# Tuning a helical minibinder against NusG

The target is the transcription antitermination factor NusG from Bacteroidota.

Target sequence: MTTHEGENKSWYAIYVKSRCEKKAWQKLTDKGIECYLPLHEKVRQWSDRKKKVTIPLLPGYLFVHIHPHEMNCTLQTDHVLCFITTAGKASVIRDEEIQTLKRILAPEELTIGLSAEAVAPGQQVEVIAGPLRGMQGELIQLKGKKVVGVHIRQIPYTITVDIPLAHLIVIPNQ

Starting binder: GEEDEEEEAAIRAQMGRIAEHLLEVLEDDGEDDEDERLEKEGALEVFIQMRELFEEFMPEYAELFERHLEEFLASQ

Co-folded model of the target and the binder:
Amino acid sequence: MTTHEGENKSWYAIYVKSRCEKKAWQKLTDKGIECYLPLHEKVRQWSDRKKKVTIPLLPGYLFVHIHPHEMNCTLQTDHVLCFITTAGKASVIRDEEIQTLKRILAPEELTIGLSAEAVAPGQQVEVIAGPLRGMQGELIQLKGKKVVGVHIRQIPYTITVDIPLAHLIVIPNQ
Amino acid sequence: GEEDEEEEAAIRAQMGRIAEHLLEVLEDDGEDDEDERLEKEGALEVFIQMRELFEEFMPEYAELFERHLEEFLASQ
């Protein structure tokens, strides 16, 4: 159904069955639902050889860009369990958070990690050099090293990116 | 009313599918590695978001997931 004047698609996070993220993505896409599954490459040792694999960055999480009237169709899709909510309502993810994810994952040479640990708020920084120039995040201490953390509200993970300190400037926290 | 009973039955069915998956993740006795820990934390966050619904509609699962949450936090 086309939207009425003023109605727009929004990004939402959904939780899907573990190890079914790609299957859920395919099913949603087949229904014409715009969705984004953040993927990254890892090199795995398999017996006596190495193999590149492409796996979900955020286990169990997928993003959909939908009108509110598409929520039931999304929820009824195979492997989809629920929307991520705040105060009982599906939480809208900001467009810029999705774009930041896409930028982080585009270059293959970046060292990207995931942390589930609660991290004390750090200094806000902006990247002034390199492929992520203009990106903002937090400079955080994780296991003895400083990394740039990017957080999407309502998602329990912090995405970490190794960026040389010389490529960062501190910006005001407000 | 009949509408209330149908709505409650739909909620219980959805809650059941979620609970079944959360249990699979939380009771998987795989290797104790970072990927497993991240999957469990994601599952427990979903439980936390839905704690009151589980307490209302499926209290036995609420007790079970609370124990898993306690064990997870103690292991940190």
């Amino acid at each position: 159904m086309t939207t009425h004047e003023g109605e727009n698609k929004s990004w939402y996070a959904i939780y899907v069955k573990s190890r079914c993220e790609k299957k859920a993505w395919q099913k949603l896409t087949d229904k014409g639902i715009e969705c984004y599954l953040p993927l990254h490459e890892k090199v795995r040792q398999w017996s006596d050889r190495k193999k590149k694999v492409t796996i979900p960055l955020l286990p169990g999480y997928l993003f959909v860009h939908i009108h509110p009237h598409e929520m039931n169709c999304t929820l009824q899709t195979d492997h989809v369990l629920c929307f991520i909510t705040t105060a009982g309502k599906a939480s809208v993810i900001r467009d810029e958070e999705i774009q930041t994810l896409k930028r982080i994952l585009a270059p293959e040479e970046l060292t990207i990690g995931l942390s589930a640990e609660a991290v004390a708020p750090g200094q806000q920084v902006e990247v002034i050099a390199g492929p992520l120039r203009g990106m903002q995040g937090e400079l955080i201490q994780l296991k003895g090293k400083k990394v740039v953390g990017v957080h999407i509200r309502q998602i329990p993970y912090t995405i970490t990116v190794d960026i040389p300190l010389a490529h960062l400037i501190v910006i005001p926290n407000q | 009313g009949e509408e209330d009973e149908e709505e409650e039955a739909a909620i219980r069915a959805q809650m059941g599918r979620i609970a079944e998956h959360l249990l699979e993740v939380l009771e998987d006795d795989g290797e104790d590695d970072e990927d497993e820990r991240l999957e469990k934390e994601g599952a427990l966050e979903v439980f936390i978001q839905m704690r009151e619904l589980f307490e209302e509609f499926m209290p036995e699962y609420a007790e079970l997931f609370e124990r898993h949450l306690e064990e997870f936090l103690a292991s940190q």

The 76-residue binder meets the target with two helices. On helix 1, Ile18, His21 and Leu22 cover a patch formed by the target's Tyr15, Lys17, Ser18 and Leu81. Helix 2 runs from Leu38, lying against the target's Leu114, Ala116 and Tyr157, to Gln49, which hydrogen-bonds to the backbone of target Thr85.

The structures and binding effects here, however plausible, are computed and not measured. Each mutant is a changed binder, built on and compared with the best design so far.

## 1. p.Arg17Asn

Problem: Arg17, on helix 1, only grazes target Leu81. Does p.Arg17Asn weaken or strengthen the binder's grip?

Solution: Neither; the predicted grip is essentially unchanged. Asparagine grazes Leu81 too, suggesting that this position contributes little. The starting design stays.

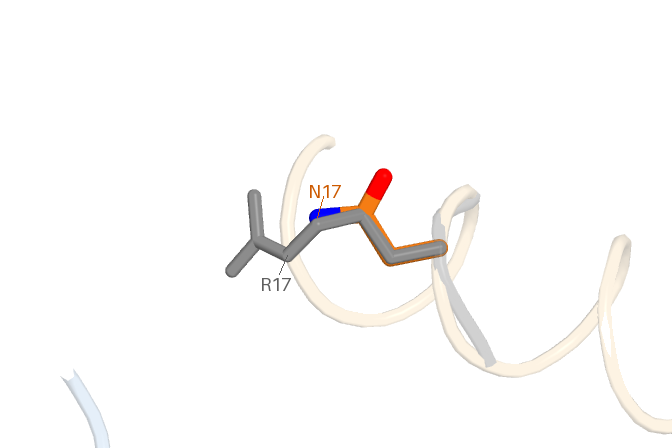
The p.Arg17Asn site, old side chain gray and new orange, with no target residue (blue in these close-ups) near enough to draw. Dashes in these pictures mark polar contacts in a single prediction; the discussion ignores those that don't recur across predictions.

## 2. p.Gly42Trp

Problem: Gly42, on helix 2, lightly touches the target's Tyr15, Tyr61, Pro156 and Tyr157. Does p.Gly42Trp make the binder less effective?

Solution: Yes, it is predicted to bind less well, and cannot be placed reliably on the target. Glycine probably permits a close approach that tryptophan blocks.

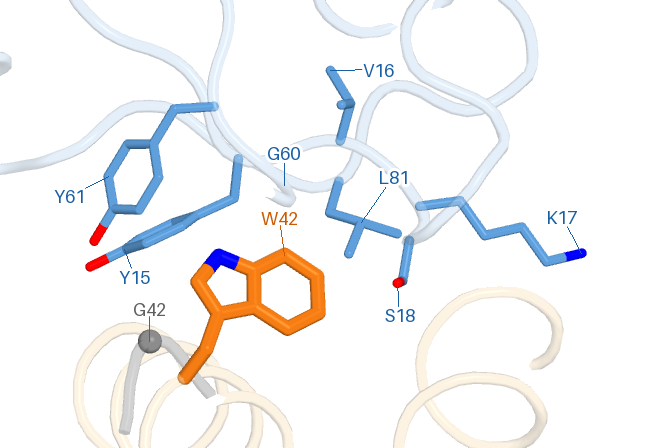
p.Gly42Trp near target Tyr15, Tyr61 and Leu81.

## 3. p.Glu41Gln

Problem: Glu41, on helix 2, rests on target Ala116. Suppose someone claims that p.Glu41Gln makes a better binder. Do you agree?

Solution: Agree; predicted binding is far better. Glutamine also reaches target Tyr157, and binder His21 gains a hydrogen bond to target Tyr15. The two side chains are similar in shape, so the benefit may come from removing a negative charge near target Glu117. This substitution is carried forward.

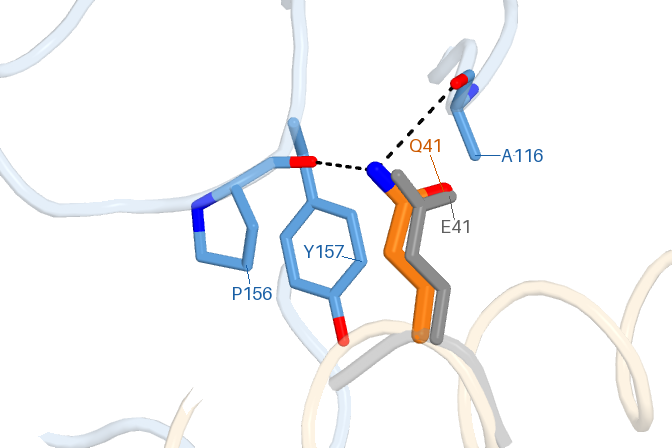
p.Glu41Gln beside target Ala116, Pro156 and Tyr157.

## 4. p.Leu22Ala/p.Glu45Ser/p.Gln49Asp

Problem: Leu22 lies against target Tyr15 and Glu45 against target Pro156, while Gln49 hydrogen-bonds to target Phe83 and Thr85. Is p.Leu22Ala/p.Glu45Ser/p.Gln49Asp a gain-of-binding mutant?

Solution: No, it is predicted to lose binding. Ser45 still meets Pro156, but Ala22 falls short of Tyr15, and Asp49 holds Thr85 without the Phe83 backbone. Either loss could be responsible.

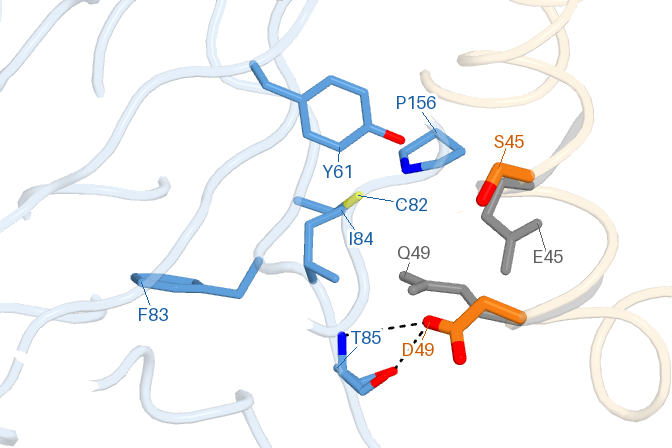
p.Gln49Asp and p.Glu45Ser near target Phe83, Thr85 and Pro156.

## 5. p.Leu22Thr/p.Asp28Leu/p.Ala43Ser

Problem: Leu22 covers target Tyr15, Ala43 brushes it, and Asp28, in a loop, has no lasting contact. How would binding shift with p.Leu22Thr/p.Asp28Leu/p.Ala43Ser?

Solution: It is expected to weaken greatly. Leu28 skims target Arg19 and Ser43 makes a backbone hydrogen bond to Tyr15, but Thr22 leaves that ring and binder His21 loses its hydrogen bond to it. Poorer coverage of Tyr15 is a plausible cause, though no substitution is isolated.

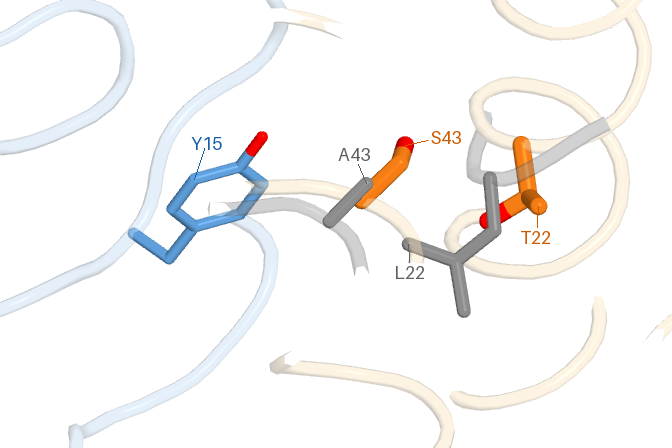
p.Ala43Ser and p.Leu22Thr around target Tyr15.

## 6. p.Gln49Ser

Problem: Gln49, on helix 2, hydrogen-bonds to the backbone of target Phe83 and Thr85, and to the Thr85 side chain. Does p.Gln49Ser leave binding intact?

Solution: No, it badly impairs predicted binding. Serine scarcely reaches Thr85, and the bond from binder His21 to target Tyr15 disappears too. Being polar is evidently not enough: this position seems to need glutamine's length.

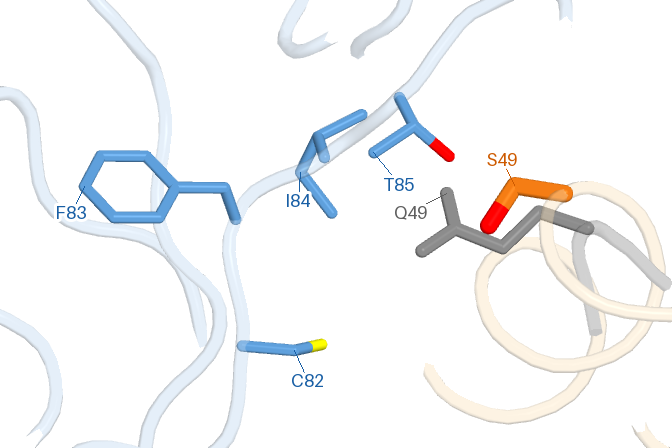
p.Gln49Ser facing target Cys82 through Thr85.

## 7. p.His21Tyr/p.Asp35Tyr/p.Gln49Asn

Problem: His21 hydrogen-bonds to target Tyr15 and Ser18, Asp35 forms salt bridges with target Lys42 and Arg44, and Gln49 holds target Phe83 and Thr85. Does p.His21Tyr/p.Asp35Tyr/p.Gln49Asn tighten or loosen the grip?

Solution: It loosens the modelled grip. Tyr21 keeps most of its packing but loses the Tyr15 bond, Tyr35 trades the salt bridges for contact with target Arg19 and Pro59, and Asn49 misses Phe83. The new packing apparently cannot repay the combined polar losses.

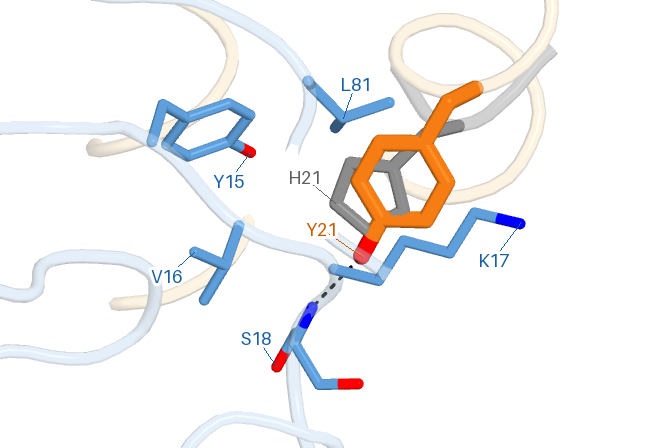
p.His21Tyr among target Tyr15, Lys17, Ser18 and Leu81.

## 8. p.Leu38Phe/p.Gln41Leu/p.Ala43Lys

Problem: Leu38 nestles against target Leu114, Ala116 and Tyr157, Gln41 shares the last two, and Ala43 brushes target Tyr15. Does p.Leu38Phe/p.Gln41Leu/p.Ala43Lys render the binder less effective?

Solution: Yes, far less effective in the prediction, with no dependable bound arrangement. Extra bulk at positions 38 and 43 may crowd the interface, but the three effects cannot be separated.

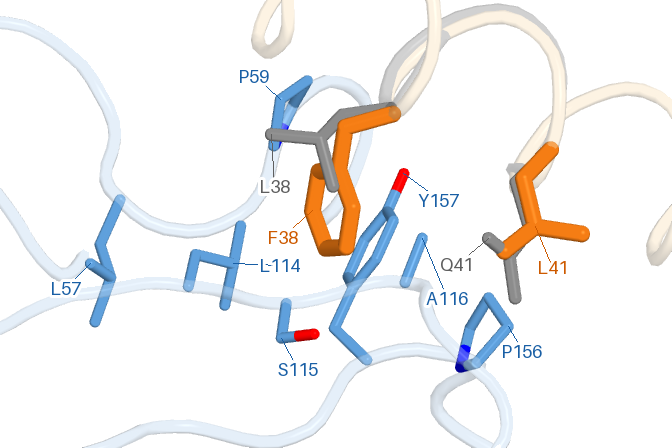
p.Leu38Phe and p.Gln41Leu, laid onto the earlier design's pose, near target Leu114, Ala116 and Tyr157.

## 9. p.Glu45His

Problem: Glu45, on helix 2, leans on target Pro156. The claim is that p.Glu45His beats the best design so far. Agree or disagree?

Solution: Agree, it is predicted to bind better. Histidine keeps Pro156 and hydrogen-bonds to the backbone of target Gln154, while the backbone of binder Gly42 gains a bond to target Tyr61. Unlike a charged glutamate, histidine can donate a hydrogen bond to a backbone carbonyl, which may explain the gain. It joins Gln41 in the best design so far.

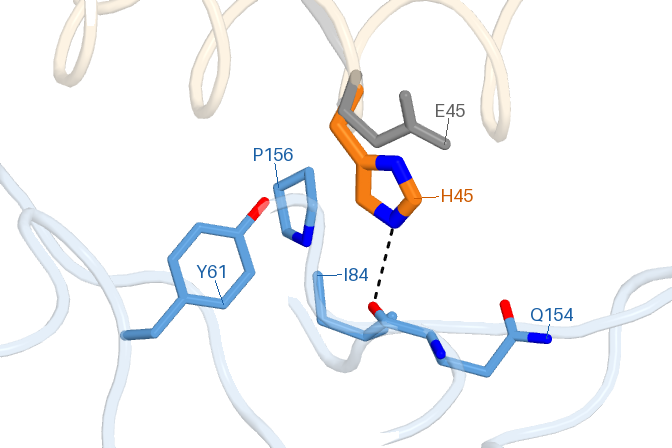
p.Glu45His among target Tyr61, Ile84, Gln154 and Pro156.

## 10. p.Gly42Gln/p.His45Asp/p.Gln49Asn

Problem: Gly42's backbone bonds to target Tyr61 and Tyr157, His45 holds target Gln154 and Pro156, and Gln49 engages target Phe83 through Thr85. Should p.Gly42Gln/p.His45Asp/p.Gln49Asn count as a gain in binding?

Solution: No, the predicted loss is large. Gln42 finds target Pro59 and packs on both tyrosines, but the backbone bonds to them vanish, as does binder Leu38's bond to Tyr157. Asp45 drops Gln154 and Asn49 keeps only Thr85. A side chain at 42 may wedge the helix away, though all three substitutions could contribute.

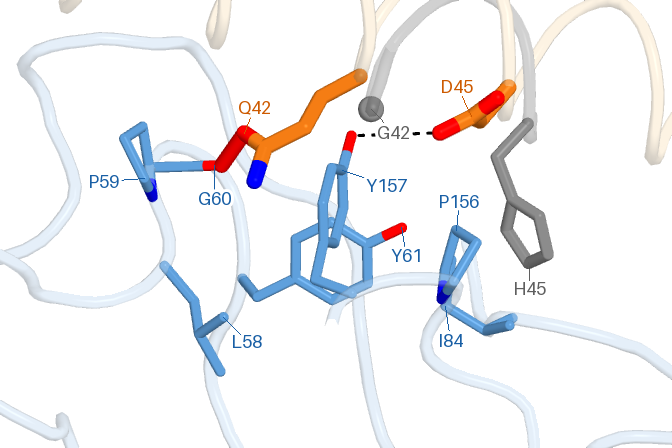
p.Gly42Gln and p.His45Asp near target Pro59, Tyr61, Pro156 and Tyr157.

## 11. p.Gln41Ala/p.Met50Tyr/p.His68Tyr

Problem: Gln41 hydrogen-bonds to the backbone of target Ala116 and Pro156. Neither Met50, on helix 2, nor His68, on helix 3, steadily touches the target. How would binding respond to p.Gln41Ala/p.Met50Tyr/p.His68Tyr?

Solution: It is expected to strengthen. Ala41 makes only faint contact and Tyr68 nothing steady. Tyr50 settles on target Cys82 and Thr85 and bonds to the Phe83 backbone, which binder Gln49 releases. Binder His45 adds packing on target Tyr61 and Ile84. Tyr50 is a plausible contributor but is not tested alone, and Ala41 keeps its position uncharged. All three are carried forward.

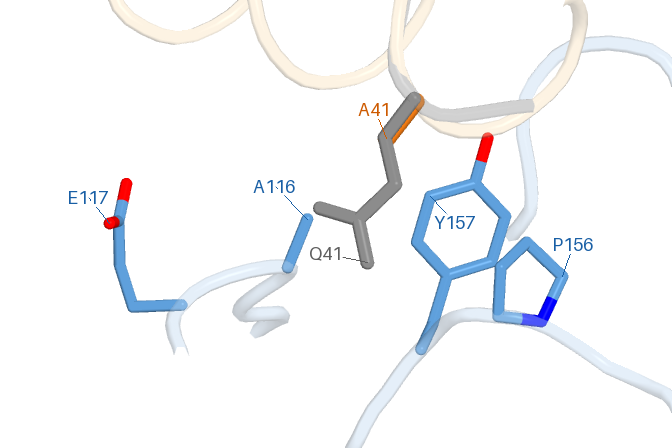
p.Gln41Ala beside target Ala116, Glu117, Pro156 and Tyr157.

## 12. p.Val46Phe

Problem: Val46, on helix 2, fits against target Tyr15 and Cys82. Is binding preserved with p.Val46Phe?

Solution: No, predicted binding falls sharply. Phenylalanine touches the same residues, but the backbones of binder Leu38 and Gly42 lose their bonds to target Tyr157, and Gly42 also loses target Tyr61. The ring probably props the helix up, outweighing new polar contacts elsewhere.

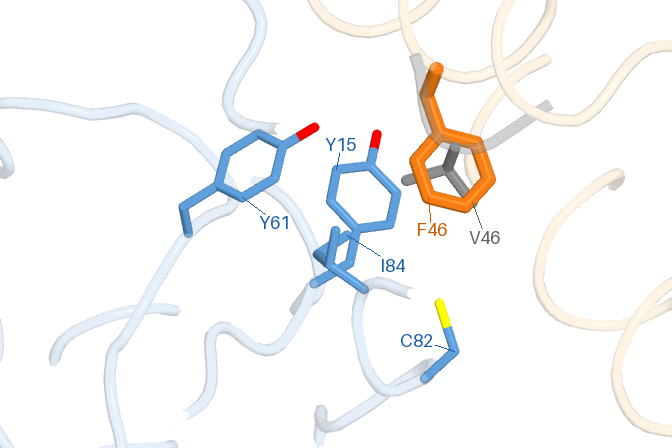
p.Val46Phe among target Tyr15, Tyr61, Cys82 and Ile84.

## 13. p.Ile18Phe

Problem: Ile18, on helix 1, sits on target Leu81 and Cys82. Does p.Ile18Phe strengthen or weaken the hold?

Solution: It weakens the predicted hold. Phenylalanine finds no new partner, and binder His45 slips off target Tyr61 and Ile84. Hydrogen bonds appear elsewhere, so the contacts only partly explain this; the ring may shift the binder's seating.

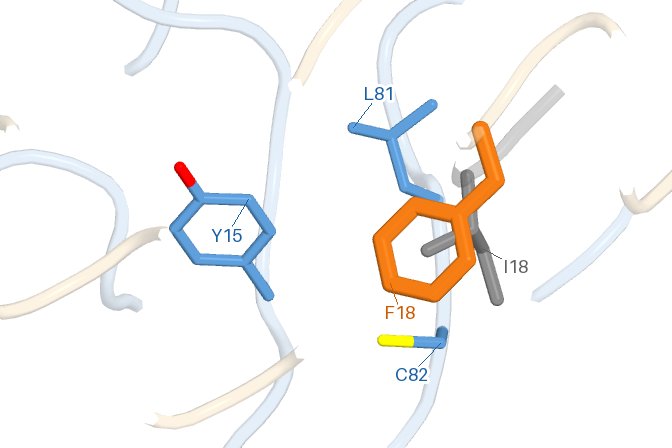
p.Ile18Phe near target Tyr15, Leu81 and Cys82.

## 14. p.Val25Phe

Problem: Val25, on helix 1, just touches target Tyr15 and Ser18. Is the binder less effective with p.Val25Phe?

Solution: Yes, according to the prediction. Phenylalanine presses on Ser18, while binder His21 swaps its bond to that residue's backbone for one to Tyr15, and binder His45 leaves target Ile84. The added bulk seems to disturb its neighbours.

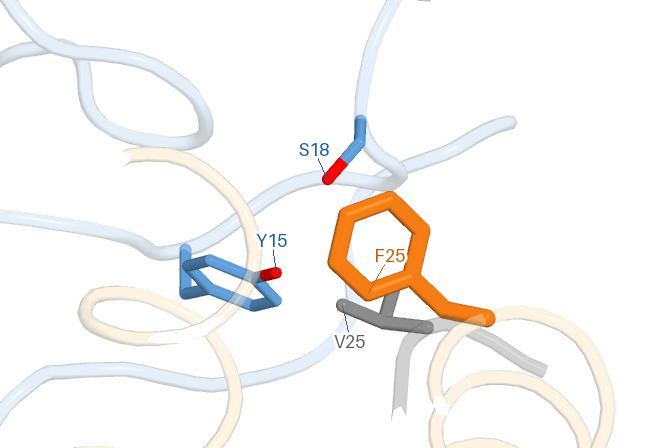
p.Val25Phe beside target Tyr15 and Ser18.

## 15. p.Ala43Leu

Problem: Ala43, on helix 2, has only glancing contact with target Tyr15. Would you agree that p.Ala43Leu makes a better binder?

Solution: Disagree; it is predicted to bind worse. Leucine lies against Tyr15, but binder His21 no longer does, and binder His45 loses target Tyr61 and Ile84. The new contact probably displaces more useful ones.

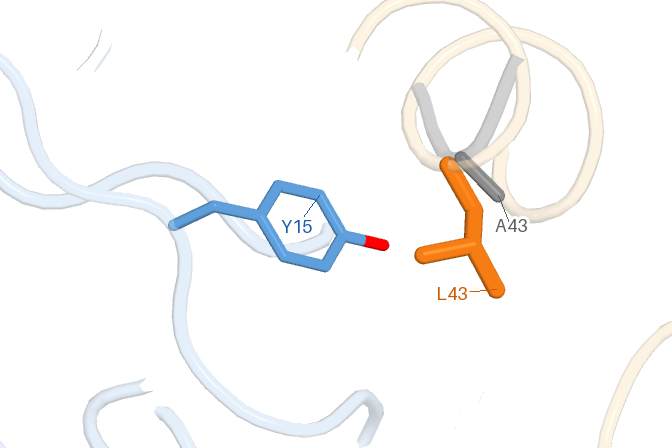
p.Ala43Leu next to target Tyr15.

## What the target wants

The best design overall is mutant 11. It differs from the start by p.Glu41Ala/p.Glu45His/p.Met50Tyr/p.His68Tyr and is predicted to bind far better, with a confidently modelled interface.

Final binder: GEEDEEEEAAIRAQMGRIAEHLLEVLEDDGEDDEDERLEKAGALHVFIQYRELFEEFMPEYAELFERYLEEFLASQ

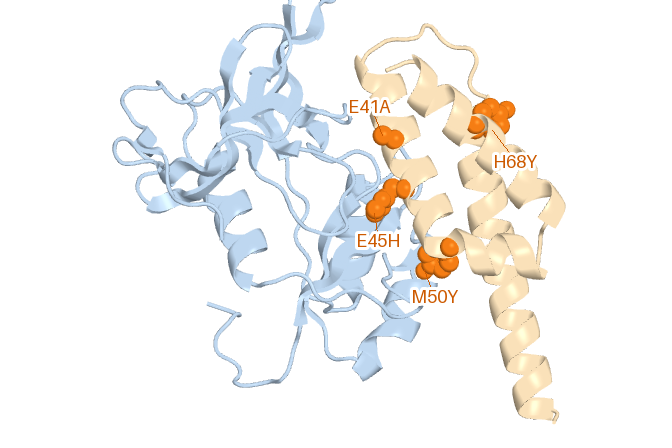
The final complex, target pale blue and binder pale orange, with side chains that differ from the start as orange spheres.

The predictions favor a close-lying helix 2. Leu38 packs on the target's Leu114 to Ala116 stretch and Tyr157, Gly42 lets the backbone bond to target Tyr61 and Tyr157, and compact Val46 meets target Tyr15 and Cys82. On helix 1, Ile18, His21 and Leu22 cover the target's Tyr15 and Leu81 patch. Binder Asp35, Arg37 and Glu39 add salt bridges to target Lys42, Glu117 and Arg19, respectively.

They also favor an uncharged residue at binder position 41, and side chains that can both pack and hydrogen-bond to the target's backbone: histidine at 45 and, less certainly, tyrosine at 50. They argue against shortening Gln49 or, on evidence from combined substitutions, Leu22. Above all, they discourage extra bulk at 18, 25, 42, 43 and 46, where each enlargement tested alone lowers predicted binding.